The target was a glutathione transferase from sand flies (Phlebotominae). Its site spanned several helices and a loop, with hydrophobic side chains lying among polar and charged ones.

Target sequence: MAPLKLYHYPMSPPSRCALLTVRNVKVDAEVITVDLFKKDQLAPEFVKINPQHTVPTIDDNGFVLWESRAIATYLASTKAAGSSLYPNDPKKRAIVDARLYLDQALQIATGAIMYPIHAEGATSIPQDKKDKVYKMLGDLNTFMEGNSYAAGNELTVADLALLATISTAHYPIHSLGETKIPDPPKQRLYKLLGHLNDMMEGQKFVAGDEPTIADFSLLASFSTYYHAGANVRDLRNLMAWYRRCEALPGFQENEKEARAFGQMFKSKISVKDHWDE

The starting design, a 94-residue helical minibinder: SEEDKAMLDFLKVAAELAEGALESIIYEYKEEGKDSKLLKLMLGIAVKIFDRVYESAKKFVEKNPKNKEAKEVFKAAKEIREIGQELYKEVFES

Computed backbone of the complex, before any changes:
Amino acid sequence: MAPLKLYHYPMSPPSRCALLTVRNVKVDAEVITVDLFKKDQLAPEFVKINPQHTVPTIDDNGFVLWESRAIATYLASTKAAGSSLYPNDPKKRAIVDARLYLDQALQIATGAIMYPIHAEGATSIPQDKKDKVYKMLGDLNTFMEGNSYAAGNELTVADLALLATISTAHYPIHSLGETKIPDPPKQRLYKLLGHLNDMMEGQKFVAGDEPTIADFSLLASFSTYYHAGANVRDLRNLMAWYRRCEALPGFQENEKEARAFGQMFKSKISVKDHWDE
Amino acid sequence: SEEDKAMLDFLKVAAELAEGALESIIYEYKEEGKDSKLLKLMLGIAVKIFDRVYESAKKFVEKNPKNKEAKEVFKAAKEIREIGQELYKEVFES
């Protein structure tokens, strides 16, 4: 059996979630860096593997999968079946899934903070980026009209994904390179972290007393905010949890990569750290 | 119960995302006005989901009437829905 291939970008928290998962299911893996800054994800060779040209992507002996949460559940289910990483008990699994969706909300808030700053130096927003946002929203609106999520009008995870998409849709349209962290997504990030901190009261890990794939997802995200300078030290349960994660395989790899992100991010913020304003 | 705790956690995340969507919609309205194509697309999708968040939070608080967090989520969901409906009327019906 050839090693599993993980196509990885260190600056990407979803990609680090996949790496942490690989390290914790203890598979033999070849980690292949895809430098998104150099546009390596657009190379014809990678587009053939993943037509969406996204990281993380795995190739497990011909089975190709992308989306960090799908990768995490696949690896836990196939490489560590029966472990506490992704429990089979439906109630425990529901908690793990809820924490994964909380991290999805955190990652969207992170993107809303980072997107304006990442666009530095631009004098106008390219029309093709605007067109992609309009097409995505138009297709979703058409889907809603024709189908309306007619599963008895119940709220689903698909609705959360749509809300997350809408909450950041204007940034690709309006952002022209900022050096100040936008207040609304910053406030949302702190509120979501507060919710997670409260949810962790009396627990060792994000979904209970044992590590799960949700801890890998949230560790990648939280370490990113921590090293980017977010004021998280008063979140006592999360800080205690972060210290407990030091024992997880792959923690030091993630820490190094999150620290590198934090260094880059701080170099782009204006003279004052705007996290606390 | 564990099921109720998981559902409450899910509703709390849904309410936060709905608030974020509403904030983005208000931002677009202020920047581009009621005729913005982006605003119309965002608002048209969002108001349907705001209704679902509201209905799910309402059902949960009715089942869990002593739960303070459930009441807070319901209050937030109700307010978001009301603002969304007002914006919808402003943008699509005026």

None of these binders was made or tested; their structures and binding effects are all predictions. Each variant was built on the best design so far, the running best. Changed residues always belong to the binder, and their contact partners to the target.

The first variant combined Gly20→Pro, Ala21→Ile and Ser24→Phe in the binder's first helix. Gly20 had grazed Ser167 and Arg188, Ala21 had rested on Ile166, and Ser24 had hydrogen-bonded to His170 and the Ile166 backbone. Engineered into the starting design, the changes loosened predicted binding. No reliable pose emerged, but proline may have disturbed the helix while the larger side chains crowded the target.

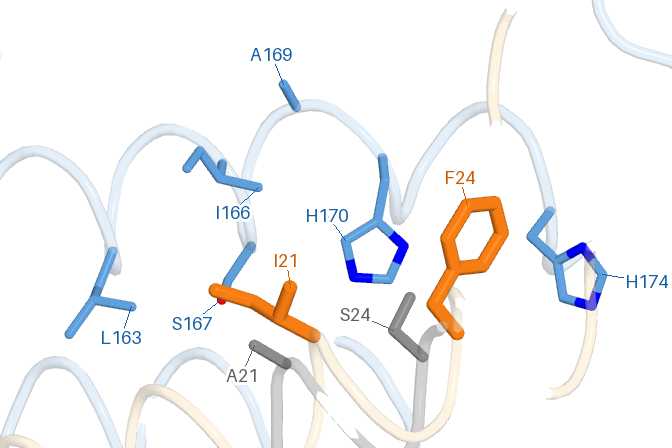
Ser24→Phe and Ala21→Ile near Ile166, Ser167 and His170, with old side chains gray, new ones orange and target residues blue. Dashes in these pictures mark polar contacts in a single prediction; only those that persist from model to model count as bonds in the text.

Asp9→Leu and Ala21→Met replaced a salt bridge partner of Arg99 and the alanine against Ile166. This binder was predicted to underperform the running best, and could not be placed with confidence. Excess bulk at position 21 was again a possible cause.

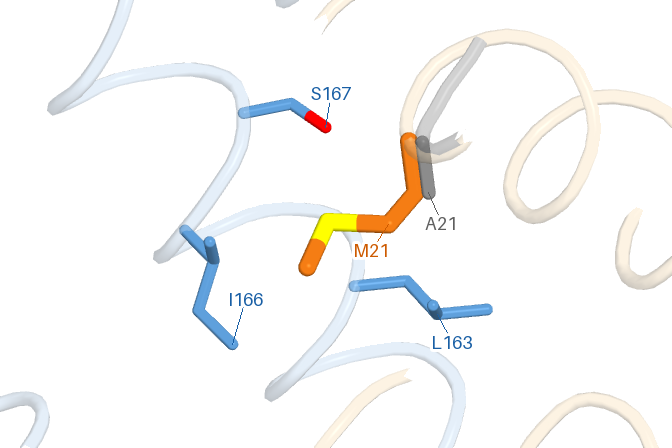
Ala21→Met beside the target's Leu163, Ile166 and Ser167.

In the second helix, Leu38→Val shortened a side chain touching Tyr134, His170 and Ile173, while Ile45→Phe enlarged one touching Leu140, Asn141 and Ile166. Modelled recognition of the target was poorer than in the running best. The pose was uncertain, but since both replacements were hydrophobic, shape seemed the likelier problem.

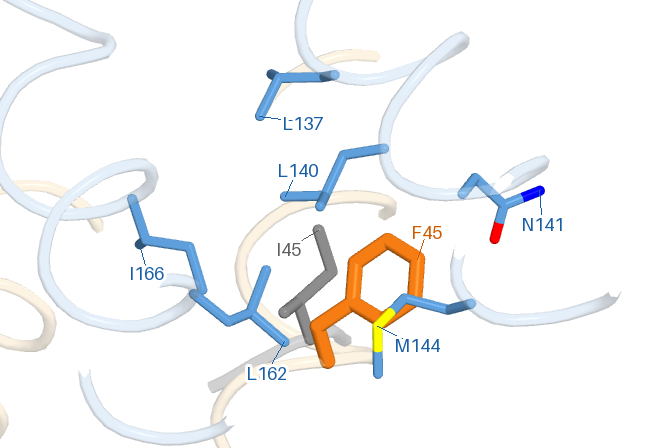
Ile45→Phe among the target's Leu140, Asn141, Met144 and Ile166.

Next came Ala18→Phe, Glu28→Met and Arg52→Phe. Ala18 had just reached Leu163, Glu28 had hydrogen-bonded to His174, and Arg52 had formed a salt bridge with Asp159. Together, the changes weakened computed binding. There was no dependable structure to inspect, though neither methionine nor phenylalanine could have reproduced those charged side chains' interactions.

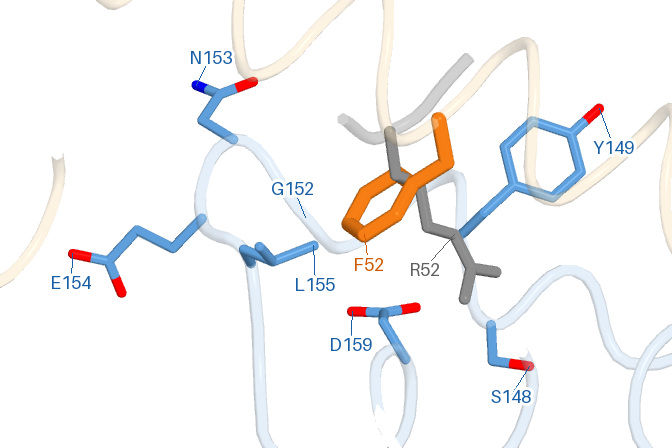
Arg52→Phe near the target's Tyr149, Leu155 and Asp159.

Gly44→Ser, Ile45→Leu and Val53→Ala all fell in the second helix. Gly44 had no lasting contact, Ile45 lay against Leu140, Asn141 and Ile166, and Val53 touched Leu155. The binder outperformed the running best in the predictions, and all three changes were carried forward. Leu45 kept the old partners and added Met144, Ser44 brushed Asn141, and Ala53 still met Leu155. Elsewhere, binder Ala18 settled onto Leu163, and binder Leu41 gained contact with Tyr134 and a backbone hydrogen bond to Asn141. Leucine's different branching may have helped seat the helix, although no change was tried alone.

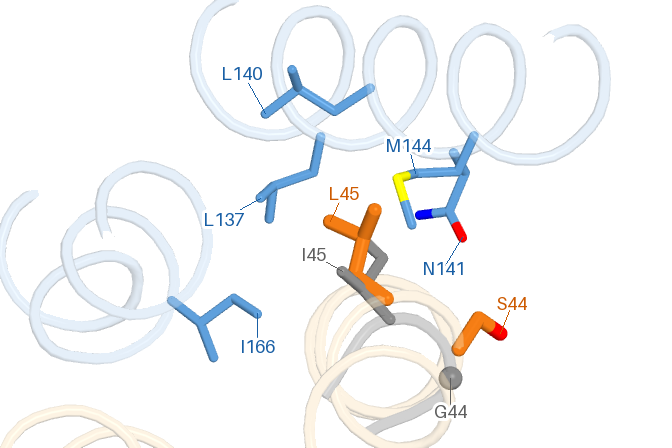
Ile45→Leu and Gly44→Ser by the target's Leu140, Asn141 and Met144.

Lys12→Glu, Ala21→Ile and Leu41→Phe altered residues that had leaned, respectively, on His195, on Ile166, and on Tyr134 and Leu137. In this variant, predicted recognition fell below that of the running best. Glu12 hydrogen-bonded to His195 and Ile21 reached Leu163 and Ser167, but Phe41 lacked the backbone bond to Asn141, and binder Leu17 and Ala18 each lost some packing. The added bulk may have propped the surfaces apart.

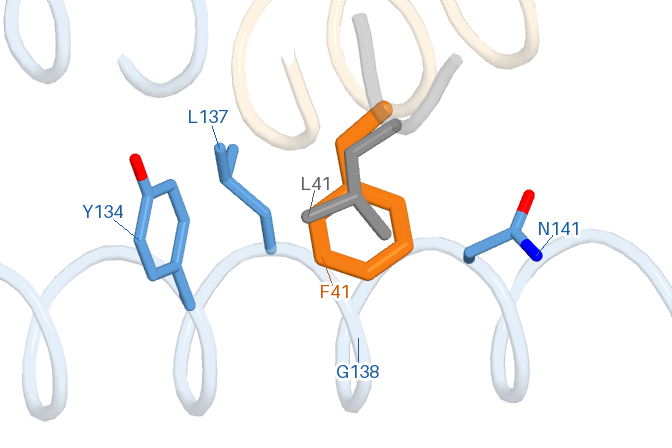
Leu41→Phe alongside the target's Tyr134, Leu137 and Asn141.

Leu38→Asp and Leu45→Lys put charges where leucines had met Tyr134, His170 and Ile173, and the patch around Leu140. With them, Arg52→Glu reversed the charge facing Asp159. Built into the running best, the trio loosened modelled binding. Asp38 retained only Tyr134, Lys45 hydrogen-bonded to Asn141 but left Leu140, Met144 and Ile166, and Glu52 lost the salt bridge. Charges probably suited the hydrophobic patches poorly, and Asp159 may have repelled the glutamate.

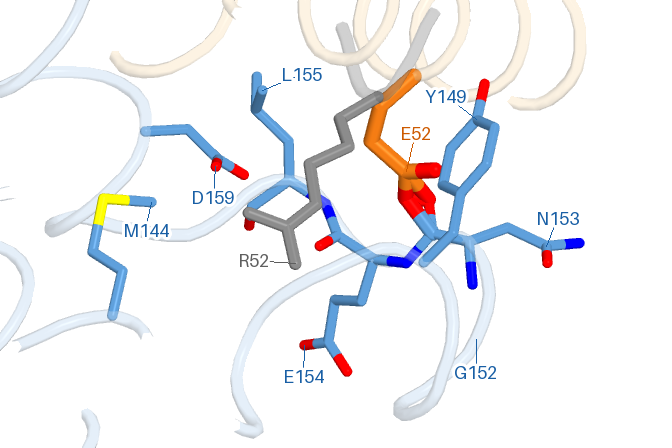
Arg52→Glu near the target's Asn153, Leu155 and Asp159.

Another variant carried Ala18→Tyr, Met42→Pro and Ala53→Leu. The alanines had touched Leu163 and Leu155, respectively, while Met42 covered Ile166 and Ala169. The binder was computed to underperform the running best by a wide margin, with no trustworthy pose. A mid-helix proline, unable to donate a backbone hydrogen bond, was a plausible culprit, as was crowding where the alanines had been.

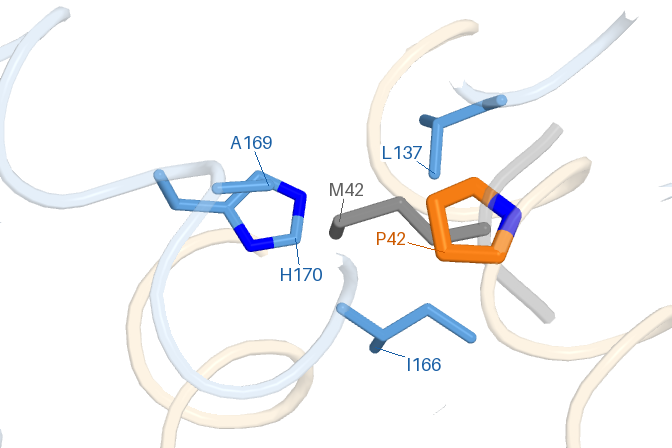
Met42→Pro opposite the target's Ile166 and Ala169.

Gly20→His added a ring close to Ser167 and Arg188, and Ile49→Tyr added another where isoleucine had nestled against Asp159, Leu162 and Leu163. Predicted recognition was far poorer than in the running best. The new contacts could not be resolved, but one or both rings may have lacked room.

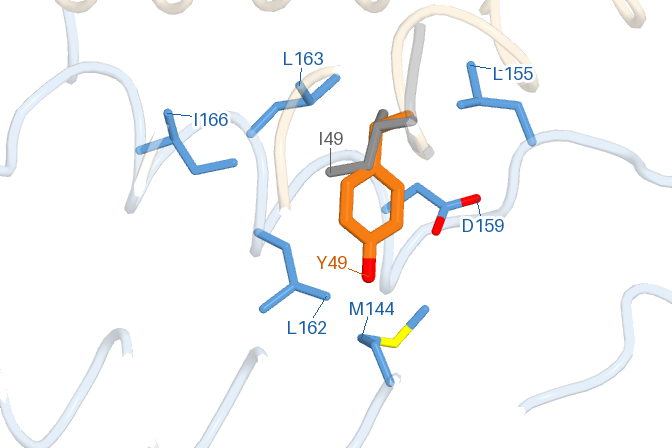
Ile49→Tyr by the target's Asp159, Leu162 and Leu163.

Glu19→Asp shortened the salt bridge partner of Lys191, and Lys48→Ser trimmed a side chain lying on Met144. Introduced into the running best, the pair roughly preserved predicted binding and was not kept. Asp19 only skimmed Arg188, and Ser48 had no stable partner, suggesting that neither original contact contributed much.

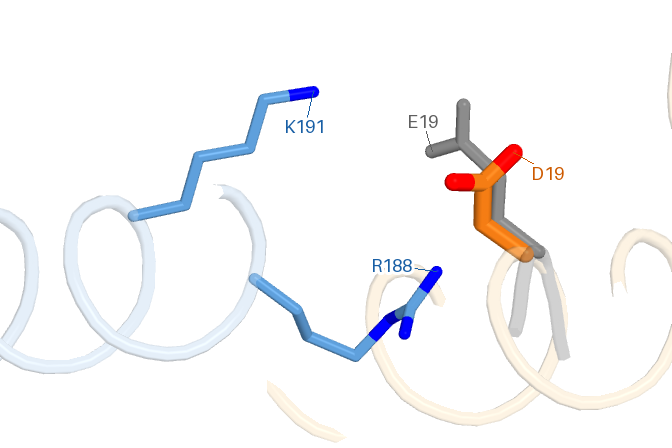
Glu19→Asp near the target's Arg188 and Lys191.

Ala6→Trp enlarged a first-helix residue with no regular contact, while Glu19→Lys reversed the charge paired with Lys191. The binder was predicted to outperform the running best by a large margin, and took its place. Trp6 lay against Ala98, Lys19 scarcely reached Arg188, and binder Leu17 picked up Leu192, although binder Asp9 lost its salt bridge to Arg99. The broad tryptophan ring plausibly extended the hydrophobic interface, but its effect could not be separated from the lysine's.

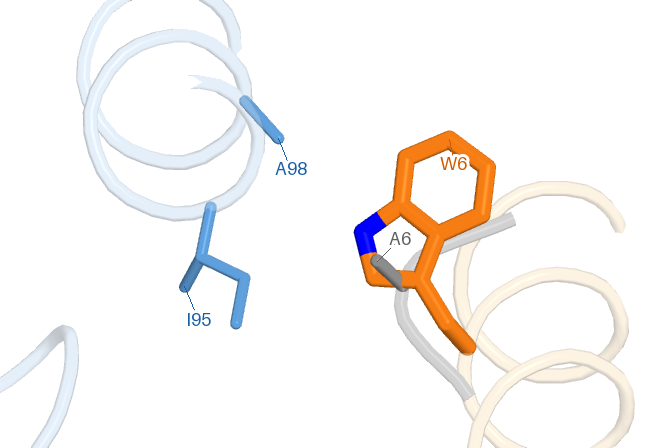
Ala6→Trp beside the target's Ile95 and Ala98.

Lys12→Leu and Leu45→Phe changed the residue on His195 and the one spanning Leu140, Asn141, Met144 and Ile166. Here, computed recognition was much poorer than in the running best. Leu12 still touched His195, but Phe45 exchanged Leu140, Met144 and Ile166 for Leu162, and binder Leu41 lost its backbone bond to Asn141. As with the earlier phenylalanine at position 45, the rigid ring probably fitted badly.

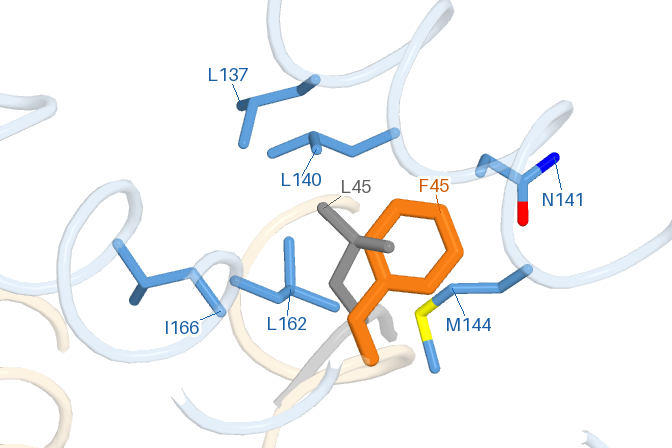
Leu45→Phe among the target's Leu140, Asn141, Met144 and Leu162.

Phe10→His and Ala14→Arg lay a helical turn apart. Phe10 had covered Leu155, Thr156, Val157 and Leu160, while Ala14 lightly touched Leu155, Leu160 and Leu163. Added to the running best, these changes weakened predicted binding. His10 kept only Val157 and Leu160, Arg14 leaned on Leu160, and binder Ala53 and Ser56 lost their hold on Leu155. Polar side chains seemed a poor match for this leucine-rich surface.

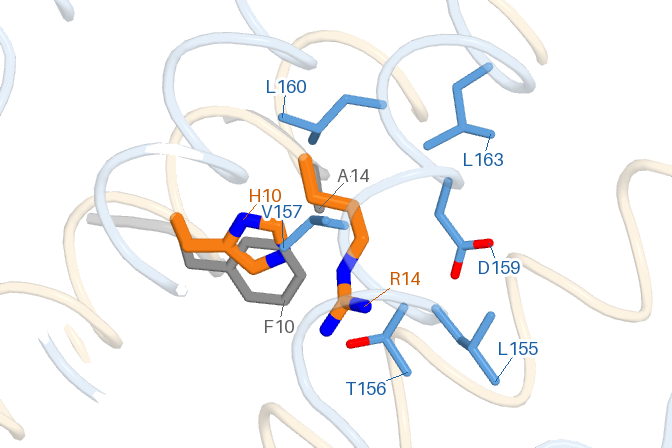
Phe10→His and Ala14→Arg facing the target's Leu155, Val157 and Leu160.

Ser1→Gly, Ser24→Gly and Ile83→Lys were spread across the binder. Only Ser24 had steady contacts, touching Ser167 and hydrogen-bonding to His170 and the Ile166 backbone. The modelled binder outperformed the running best, so all three changes stayed. Gly24 merely brushed Ser167 and His170, and the other two still had no lasting partners. Binder Glu16 gained His195 and binder Ala46 gained Ile166, while binder Leu17 lost Ala105. Removing the serine side chain may have let the helices settle closer, but the contacts did not clearly explain the gain.

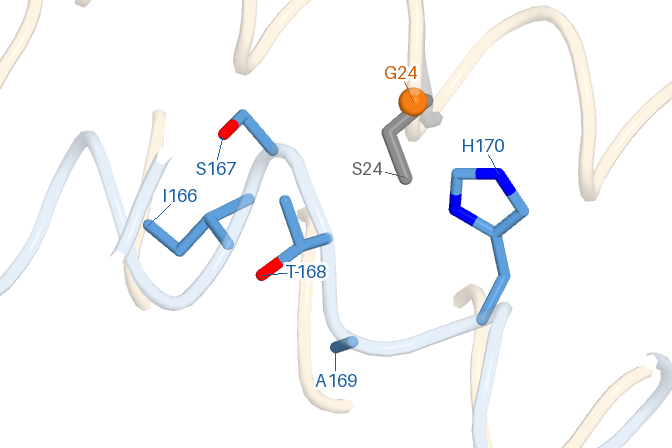
Ser24→Gly next to the target's Ile166, Ser167 and His170.

Ala21→Gln and Glu32→Gln replaced the alanine against Leu163 and Ile166 and the glutamate against His174. Recognition by this variant was predicted to be far poorer than by the running best, and no convincing pose was found. Every larger residue tried at position 21 had accompanied a loss, suggesting tight space, though none was tried alone.

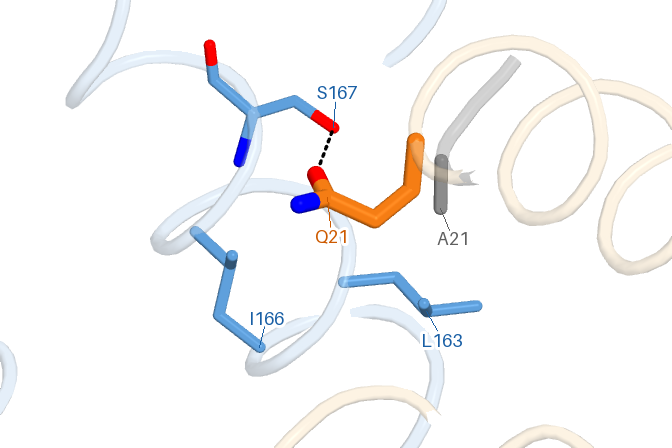
Ala21→Gln beside the target's Leu163, Ile166 and Ser167.

The best design overall carried Ser1→Gly, Ala6→Trp, Glu19→Lys, Ser24→Gly, Gly44→Ser, Ile45→Leu, Val53→Ala and Ile83→Lys. It had a confidently modelled interface and was predicted to bind far better than the start.

Its sequence: GEEDKWMLDFLKVAAELAKGALEGIIYEYKEEGKDSKLLKLMLSLAVKIFDRAYESAKKFVEKNPKNKEAKEVFKAAKEIREKGQELYKEVFES

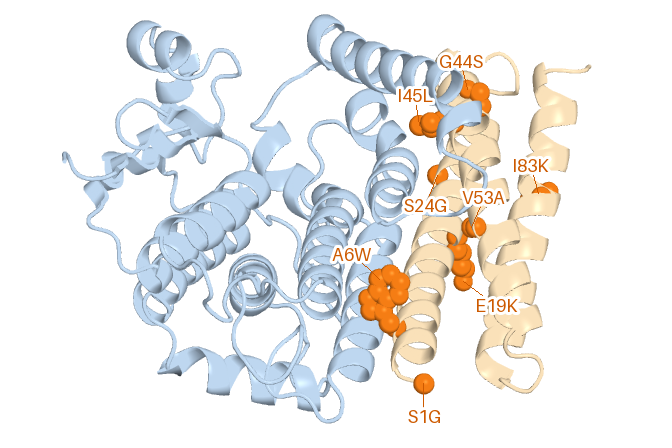
The final complex, with the target pale blue, the binder pale orange and side chains that differ from the start as orange spheres.

Against this target, the predictions favored two helices presenting a closely fitted hydrophobic face. On the first, binder Phe10 and Leu17 covered the region around target Leu160, and Trp6, which arrived with Lys19, extended the interface to target Ala98. On the second, binder Leu38, Leu41, Met42, Leu45 and Ile49 supplied nonaromatic packing against target residues including Tyr134, Leu140, Leu163 and Ile166. Polar partners bordered this face, with binder Arg52 pairing with Asp159, binder Glu16 and Glu23 with Arg188, and binder Glu28 with His174.

The predictions also favored small residues opposite the target helix bearing Leu163 and Ile166: alanine at binder positions 18 and 21, and glycine at 20 and 24. Because changes always came in groups, these preferences remain inferences. The patterns to avoid were bulk at those small positions, aromatic rings at 41, 45 or 49, proline within the helices, loss of the positive charge at 52, and polar or charged side chains at 10, 14, 38 or 45.